Client: The target is a nuclease from Cytophagales: MPMVPETSLPEMIVPLLENLLYPSESDEPIYFLCISSEGQREINVQEFAELLGLKATDTIVEELPERFWSPVTTERDWYEEEEKQRTARFVELKRILEENLEGIRYFEVGEVEVGLYLIGQSEGSITGLKTMAVRT

The starting minibinder is: GEEELRGMSREELEAEAERLFDRLMNALKRVREEGSREAFEELKRARAEAESKGEKMERVYRQVFGAADVFRVFKIVIKEMGRYLRRNQ

The two are predicted to dock like this:
Amino acid sequence: MPMVPETSLPEMIVPLLENLLYPSESDEPIYFLCISSEGQREINVQEFAELLGLKATDTIVEELPERFWSPVTTERDWYEEEEKQRTARFVELKRILEENLEGIRYFEVGEVEVGLYLIGQSEGSITGLKTMAVRT
Amino acid sequence: GEEELRGMSREELEAEAERLFDRLMNALKRVREEGSREAFEELKRARAEAESKGEKMERVYRQVFGAADVFRVFKIVIKEMGRYLRRNQ
């Protein structure tokens, strides 16, 4: 009797991203990212830029993953049901990624419209989340 | 204005950000407990002060210390509080 297949990572993540916005000075959609790494387990900033097709003039900064999560996994005292549900979705998203990805890293790209990339490794792929924040 | 803020230490700027945040939270508490017009008006004033002064403080903090992460969260809170006020008017 074959085991019931485990739900794939995209099947767990993509529904959580439906209509979920990453808050900054703007509210931006969040996209699932999956790039073949061809066996690479750890990448430097230059390899990251090449895999994502980033230009040499783009500013790329690596930050701690908590900089990505902290604004969206904290319940504020004034939150009502809608905001609590949003926070719970981000908490669940964080849990799934931390359980399924190795070596999670966080990159910020650009200065005013900042690309946010939270990525790790899953069996031959660099996998994670991509979104944008506005920071004026 | 900003010249006064430039004369403040990191700790003083962070204490002022804390004051702005505390004013918001105290006003919110009053709105939830009393629901009075006065409480809502204080919440509006607290948000307006936080937004106006927070922008200046962030600019100064970044110029002097090079990083302003504490104020990024602050801006998010101010934006979200605005949505709260619009929903409860």
């Amino acid at each position: 009797m074959p085991m019931v297949p485990e739900t794939s990572l995209p099947e767990m993540i993509v529904p959580l991203l439906e209509n979920l916005l990453y808050p900054s000075e703007s509210d931006e959609p969040i996209y699932f990212l999956c790039i073949s790494s061809e066996g690479q387990r750890e990448i430097n900033v230059q390899e990251f830029a090449e895999l994502l097709g980033l230009k040499a003039t783009d500013t790329i900064v690596e930050e701690l993953p908590e900089r990505f999560w902290s604004p969206v996994t904290t319940e504020r005292d004034w939150y009502e049901e809608e905001e609590k549900q949003r926070t719970a979705r981000f908490v669940e998203l964080k849990r799934i990624l931390e359980e399924n990805l190795e070596g999670i890293r966080y990159f910020e790209v650009g200065e005013v419209e900042v690309g946010l990339y939270l990525i790790g490794q899953s069996e031959g792929s660099i996998t994670g989340l991509k979104t944008m924040a506005v920071r004026t | 204005g900003e010249e006064e803020l430039r004369g403040m230490s990191r700790e003083e700027l962070e204490a002022e950000a804390e004051r702005l945040f505390d004013r918001l939270m105290n006003a919110l508490k009053r709105v939830r407990e009393e629901g009075s017009r006065e409480a809502f008006e204080e919440l509006k004033r607290a948000r307006a002060e936080a937004e106006s002064k927070g922008e200046k403080m962030e600019r100064v903090y970044r110029q002097v210390f090079g990083a302003a992460d504490v104020f990024r969260v602050f801006k998010i809170v101010i934006k979200e509080m605005g949505r709260y006020l619009r929903r409860n008017q």

Consultant: All structures here are computer models, and the effects on binding are predicted from them, not measured.

Client: What does L28G, in the binder's helix 2, do?

Consultant: It is expected to enhance affinity. L28 rests against the target's loop residues D77 and W78, whereas glycine only grazes W78. The binder shifts, and its I76 leaves the target's S24. Lost contacts don't explain a gain, though removing bulk may let the helix settle better against the loop. This mutant becomes the working design.

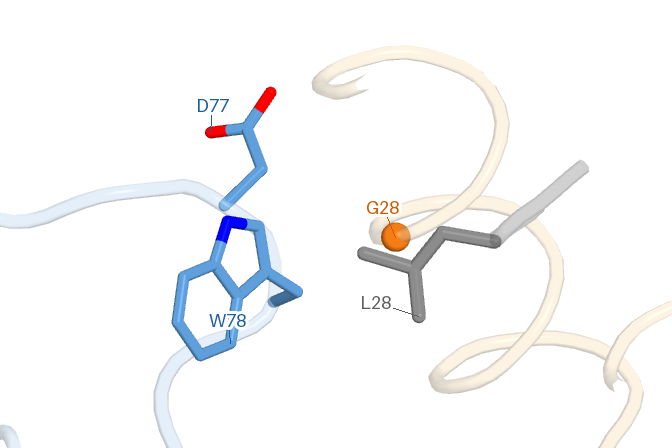
L28G beside target D77 and W78, with the old side chain in gray, the new residue in orange and target residues in blue. In every panel, a dashed line is a polar contact in that particular model; the text goes by what most predictions agree on, which may be fewer bonds.

Client: And E80K, in helix 4?

Consultant: That should reduce affinity sharply. The binder's E80 lies against target W78 and Y79, hydrogen-bonds to Y79 and forms a salt bridge with target R86. With lysine, no reliable binding arrangement emerges, plausibly because a positive charge now faces that arginine. The glutamate stays.

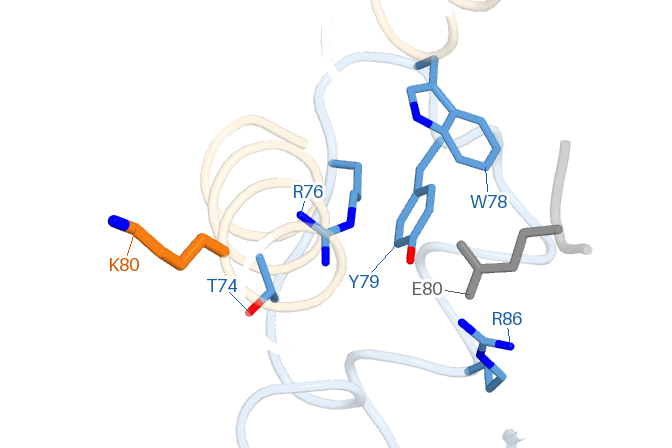
E80K laid onto the earlier design's pose, near target W78, Y79 and R86.

Client: What about D69S+R72M, earlier in that helix?

Consultant: A large loss of affinity is expected. The binder's D69 pairs with R67 on a target helix, while its R72 leans on R67 despite the like charges of target R67 and R135. The mutant cannot be placed with confidence. Losing the salt bridge may outweigh any relief from repulsion, but the two effects can't be separated.

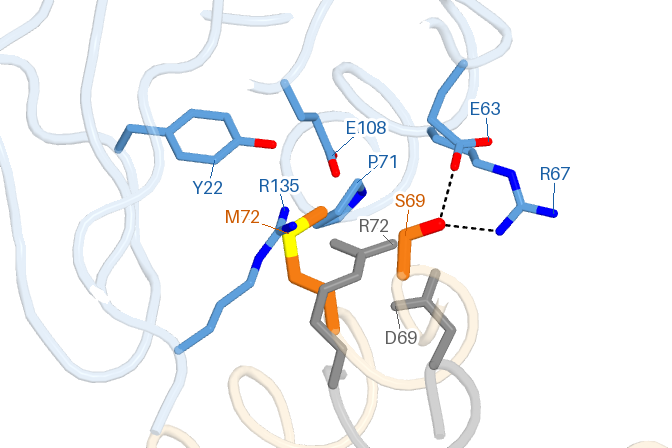
D69S+R72M, with target residues including R67, P71 and R135.

Client: How does R32Y, in helix 2, fare?

Consultant: It is predicted to reduce affinity greatly. R32 only brushes the target's D77, W78 and Y79, so its contacts hardly explain why the mutant's docking becomes uncertain. A rigid aromatic ring may fit beside this loop less easily than a flexible, positive side chain.

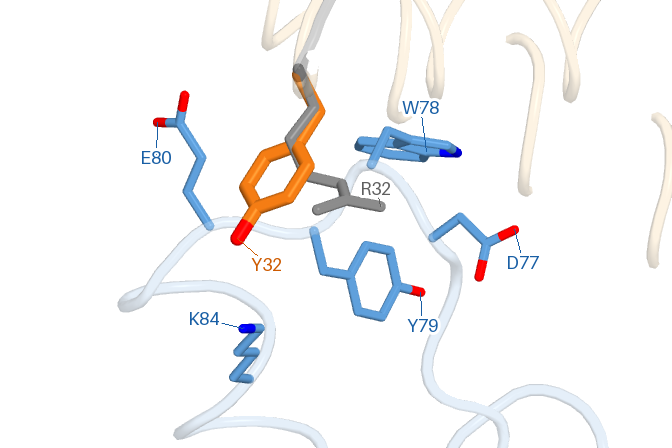
R32Y superimposed on the earlier design's pose, beside target D77, W78 and Y79.

Client: What happens with R32K+S52V+E58N?

Consultant: Together they are expected to enhance affinity. The binder repositions, and K32 sits against the target's acidic D77, a suitable neighbor for lysine. In helix 3, N58 hydrogen-bonds to the backbone of target T136, which E58 scarcely reaches, while position 52 has no lasting target contact either way. The binder's R72 also gains a hydrogen bond to the backbone of target R67. No single swap can take the credit, and all three join the working design.

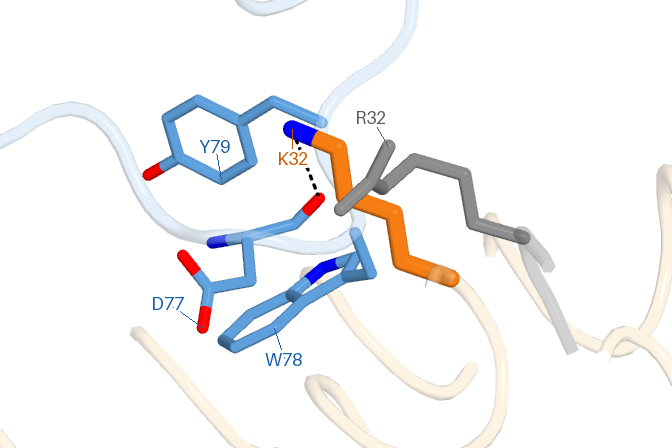
R32K with target D77, W78 and Y79.

Client: Does K79R, in helix 4, make a difference?

Consultant: Predicted affinity is essentially unchanged. Both side chains hydrogen-bond to the backbone of target S24 and form a salt bridge with target D27. Arginine also lies along E25 and S26 of that loop, to no apparent benefit, so K79 stays.

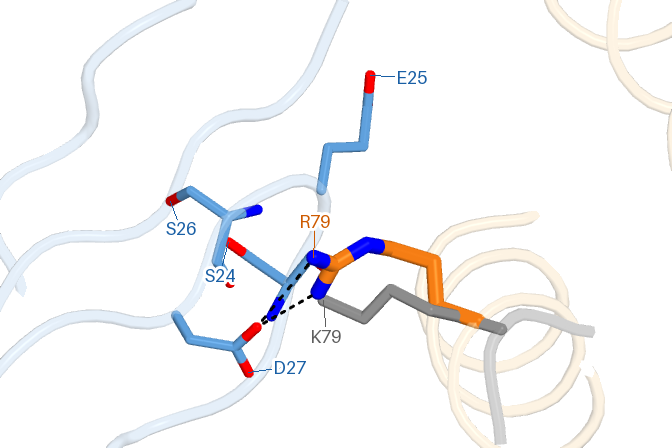
K79R beside target S24, E25, S26 and D27.

Client: And G28P+K29H, back in helix 2?

Consultant: Affinity is expected to fall steeply. In the working design, G28 skims target W78 and K29 presses against target D77; the mutant has no dependable placement. Proline may distort the helix, and histidine gives up most of the positive charge beside the aspartate. Either could be responsible.

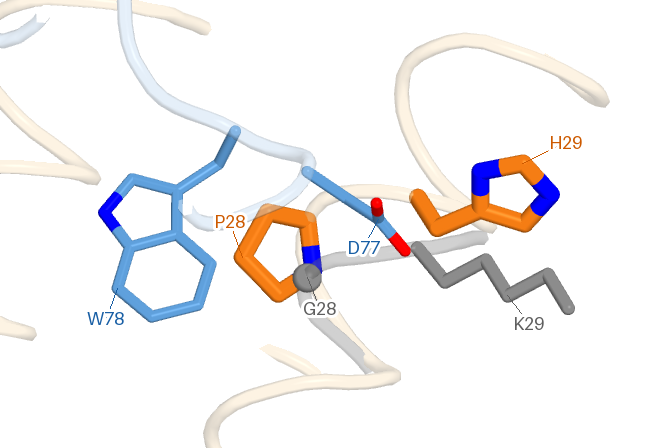
G28P+K29H laid onto the earlier design's pose, with target D77 and W78.

Client: What does I76V do?

Consultant: This swap is expected to reduce affinity. From helix 4, I76 touches two target loop prolines, P23 and P71. Valine keeps P23 and meets target S24 but loses P71, which suggests that the longer side chain better spans this nonpolar patch. I76 is retained.

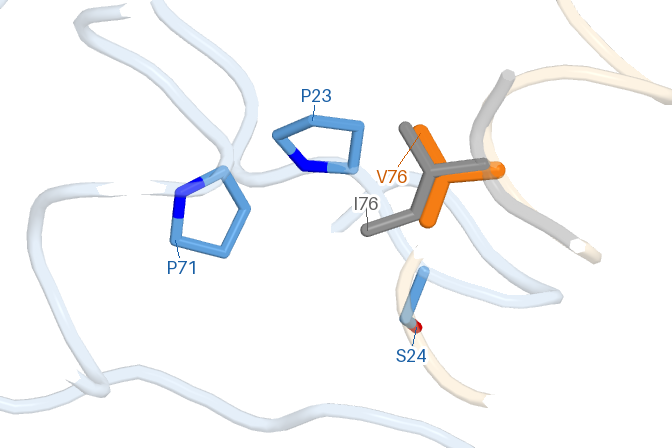
I76V among target P23, S24 and P71.

Client: How about K29P+R72W+K79L?

Consultant: The prediction is a large reduction in affinity. These swaps remove K29 from beside target D77, R72 from against target R67 and R135, and K79 from its bonds to target S24 and D27. No trustworthy complex results. A proline within helix 2, a bulky tryptophan and a lost salt bridge are all possible causes.

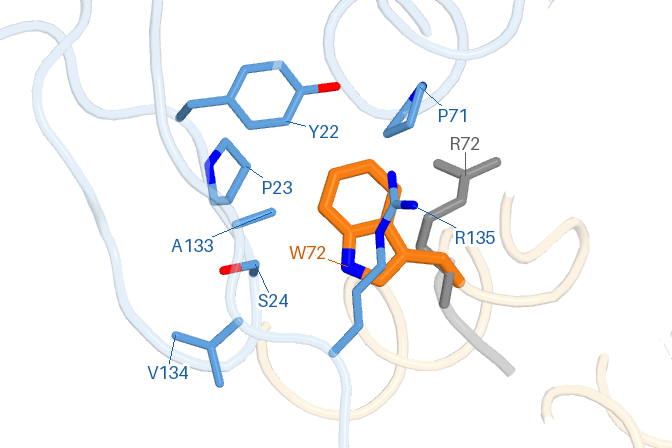
R72W, with target residues including Y22, P23, P71 and R135.

Client: What comes of R62E+K75N?

Consultant: That pair should reduce affinity substantially. R62, in helix 3, hardly meets target T136, but K75, in helix 4, hydrogen-bonds to that residue's backbone and forms a salt bridge with target E25. How the mutant would sit is unclear. Short, neutral asparagine probably cannot replace those bonds, though the added glutamate may also matter.

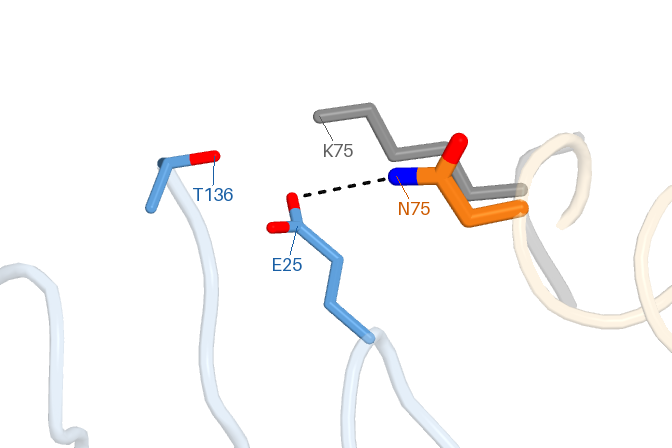
K75N with target E25 and T136.

Client: What if the binder takes E80H?

Consultant: Much weaker binding is predicted. The glutamate hydrogen-bonds to target Y79 and pairs with target R86, and with histidine the model finds no convincing fit. Histidine can form hydrogen bonds, but it lacks the negative charge that seems to count here.

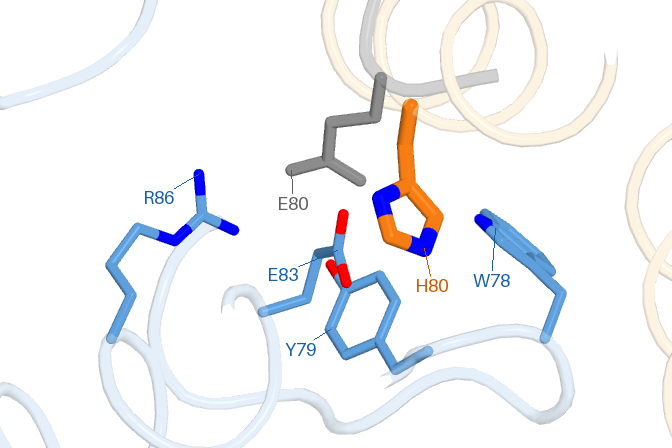
E80H overlaid on the earlier design's pose, near target W78, Y79 and R86.

Client: And E80Y?

Consultant: It too is expected to reduce affinity greatly, leaving the binder's placement unresolved. Tyrosine could in principle stack with target W78 or Y79, but it cannot form the salt bridge to R86. Together with lysine and histidine, it points to a need for an acidic side chain at this position.

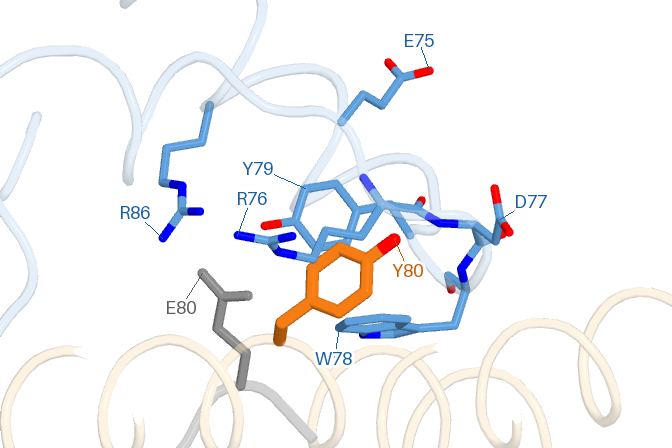
E80Y laid onto the earlier design's pose, near target R76, W78, Y79 and R86.

Client: What about F21V, in helix 2?

Consultant: Expected affinity drops markedly. F21 makes only glancing contact with target R76, and valine makes no consistent contact, so the interface doesn't explain a loss this large. The ring may instead support the binder's own fold. F21 stays.

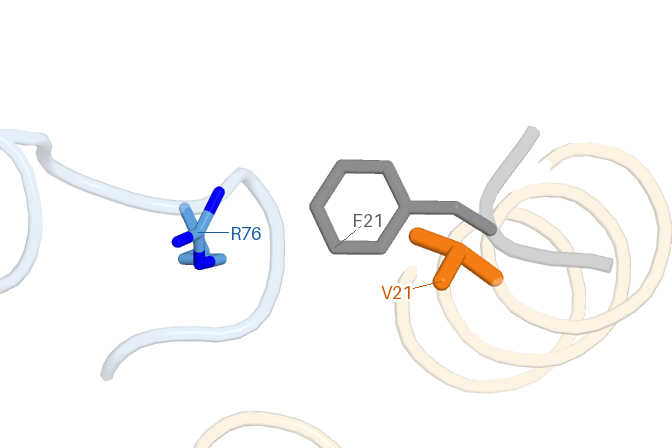
F21V with target R76.

Client: How does M81L+Y84F, in helix 4, compare?

Consultant: This mutant is expected to enhance affinity. Before and after, both positions nestle against target W78, and position 84 also meets the target's E80. The binder's R87 loses a salt bridge to target E82. The contacts offer no clear reason for the gain, although leucine and phenylalanine may make a better nonpolar surface for the tryptophan. Both swaps are carried forward.

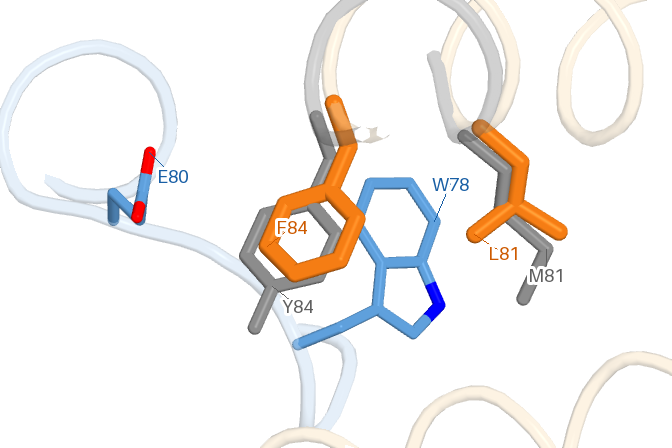
M81L+Y84F beside target W78 and E80.

Client: And N88H, near the end of that helix?

Consultant: Enhanced affinity is expected. Asparagine only just reaches the target's E80, whereas histidine rests against it and forms a hydrogen bond. Elsewhere, the binder's K29 gains a salt bridge to target D77, and its K32 bonds to the backbone of target D77 and Y79. Binder I76 and R83 lose their links to target S24 and D27, respectively. A closer hold on the target's W78 loop seems to outweigh those losses, and H88 enters the working design.

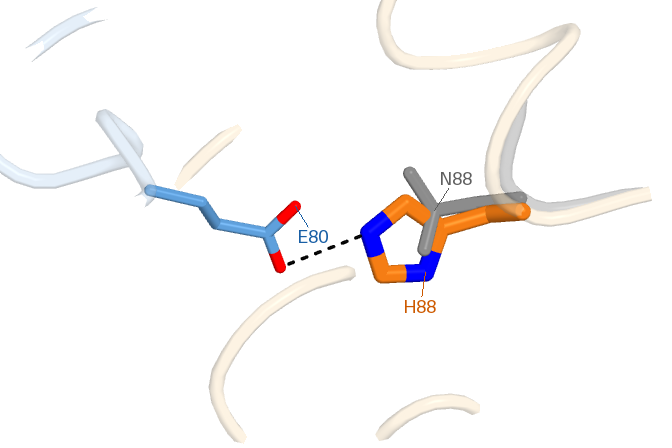
N88H with target E80.

Client: What does R23E do?

Consultant: It should leave affinity about where it is. Neither side chain at this helix 2 position steadily engages the target. The binder's R62 gains contact with target T136, while its K29 loses the salt bridge to target D77. The swap is not kept.

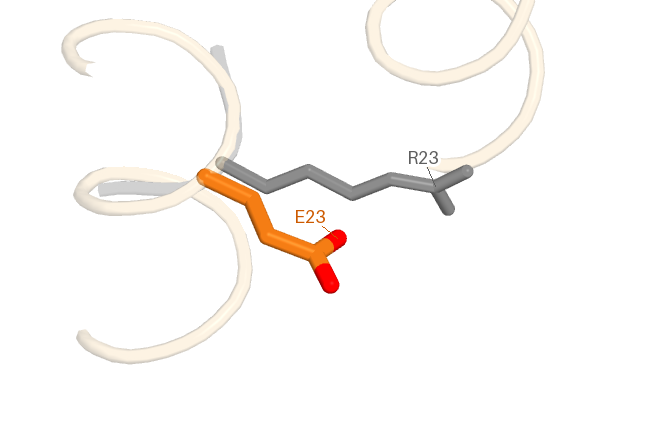
R23E, with no target residue close enough to be drawn.

Client: How does K79R fare in the current working design?

Consultant: Again, no real change in affinity is predicted. The salt bridge to target D27 and the backbone hydrogen bond to S24 persist. Another backbone bond moves from target S26 to E25, and arginine lies against both. Either positive side chain appears to serve, and lysine remains.

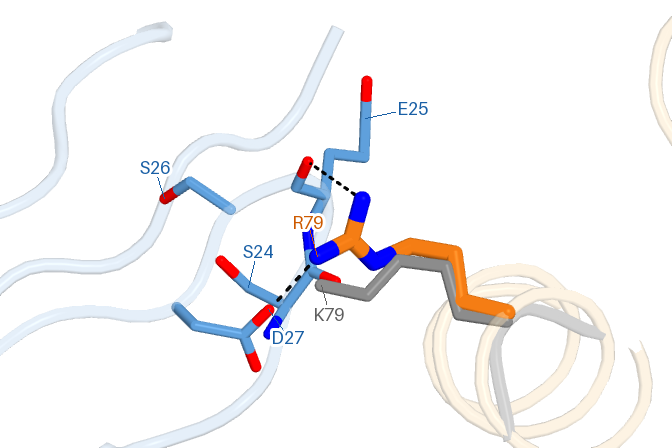
K79R alongside target S24, E25, S26 and D27.

Client: And R37P, in helix 3?

Consultant: Affinity is expected to hold steady. Neither residue keeps up any contact with the target. Proline may be tolerated because it falls near the start of the helix, where its backbone need not donate a hydrogen bond. The working design keeps R37.

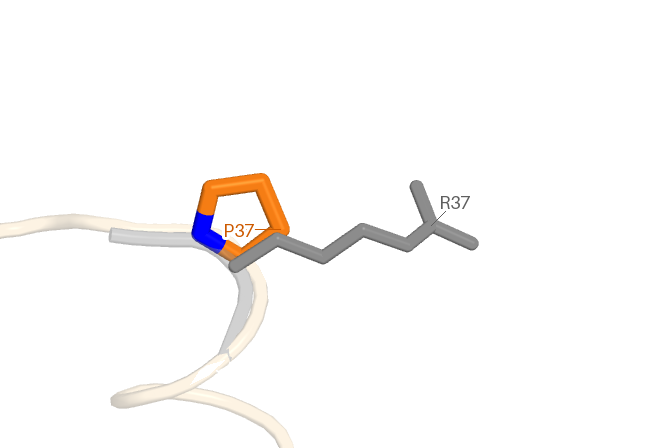
R37P, with no target residue near enough to be shown.

Client: Which design comes out best overall?

Consultant: The one carrying L28G+R32K+S52V+E58N+M81L+Y84F+N88H. Its interface is modelled with confidence, and its predicted affinity is far above that of the starting design.

Its sequence is: GEEELRGMSREELEAEAERLFDRLMNAGKRVKEEGSREAFEELKRARAEAEVKGEKMNRVYRQVFGAADVFRVFKIVIKELGRFLRRHQ

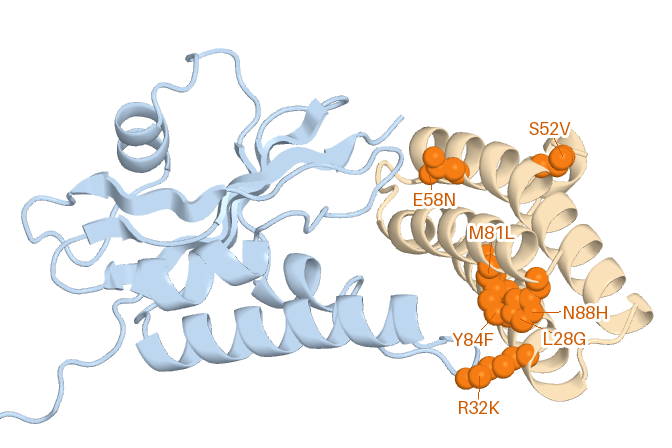
The whole final complex, with the target in pale blue, the binder in pale orange and side chains that differ from the start as orange spheres.

Client: So what does this target want from a binder?

Consultant: The predictions favor an interface carried mainly by helix 4, with well-matched charges. That means acidic residues at binder positions 69 and 80, facing target R67 and R86, lysine at 75 for target E25, and lysine or arginine at 79 for target D27. The evidence is clearest for position 80, since 69 and 75 change only alongside other swaps. In the final model, the binder's R87 also pairs with target E80, E82 and E83, and its R72 lies against target R67 and R135.

They also favor nonpolar side chains between those charges: isoleucine at 76 by target P23, and leucine at 81 with phenylalanine at 84 against target W78. Histidine at 88 adds a hydrogen bond to the target's E80. On helix 2, the preferred combination is glycine at 28 with lysines at 29 and 32 beside target D77, and phenylalanine kept at 21.

The predictions argue against replacing the binder's E80 with a neutral or positive residue, shrinking F21 or I76 to valine, or putting tyrosine at 32. Proline at 28 or 29 is also best avoided, although that evidence comes only from combined swaps.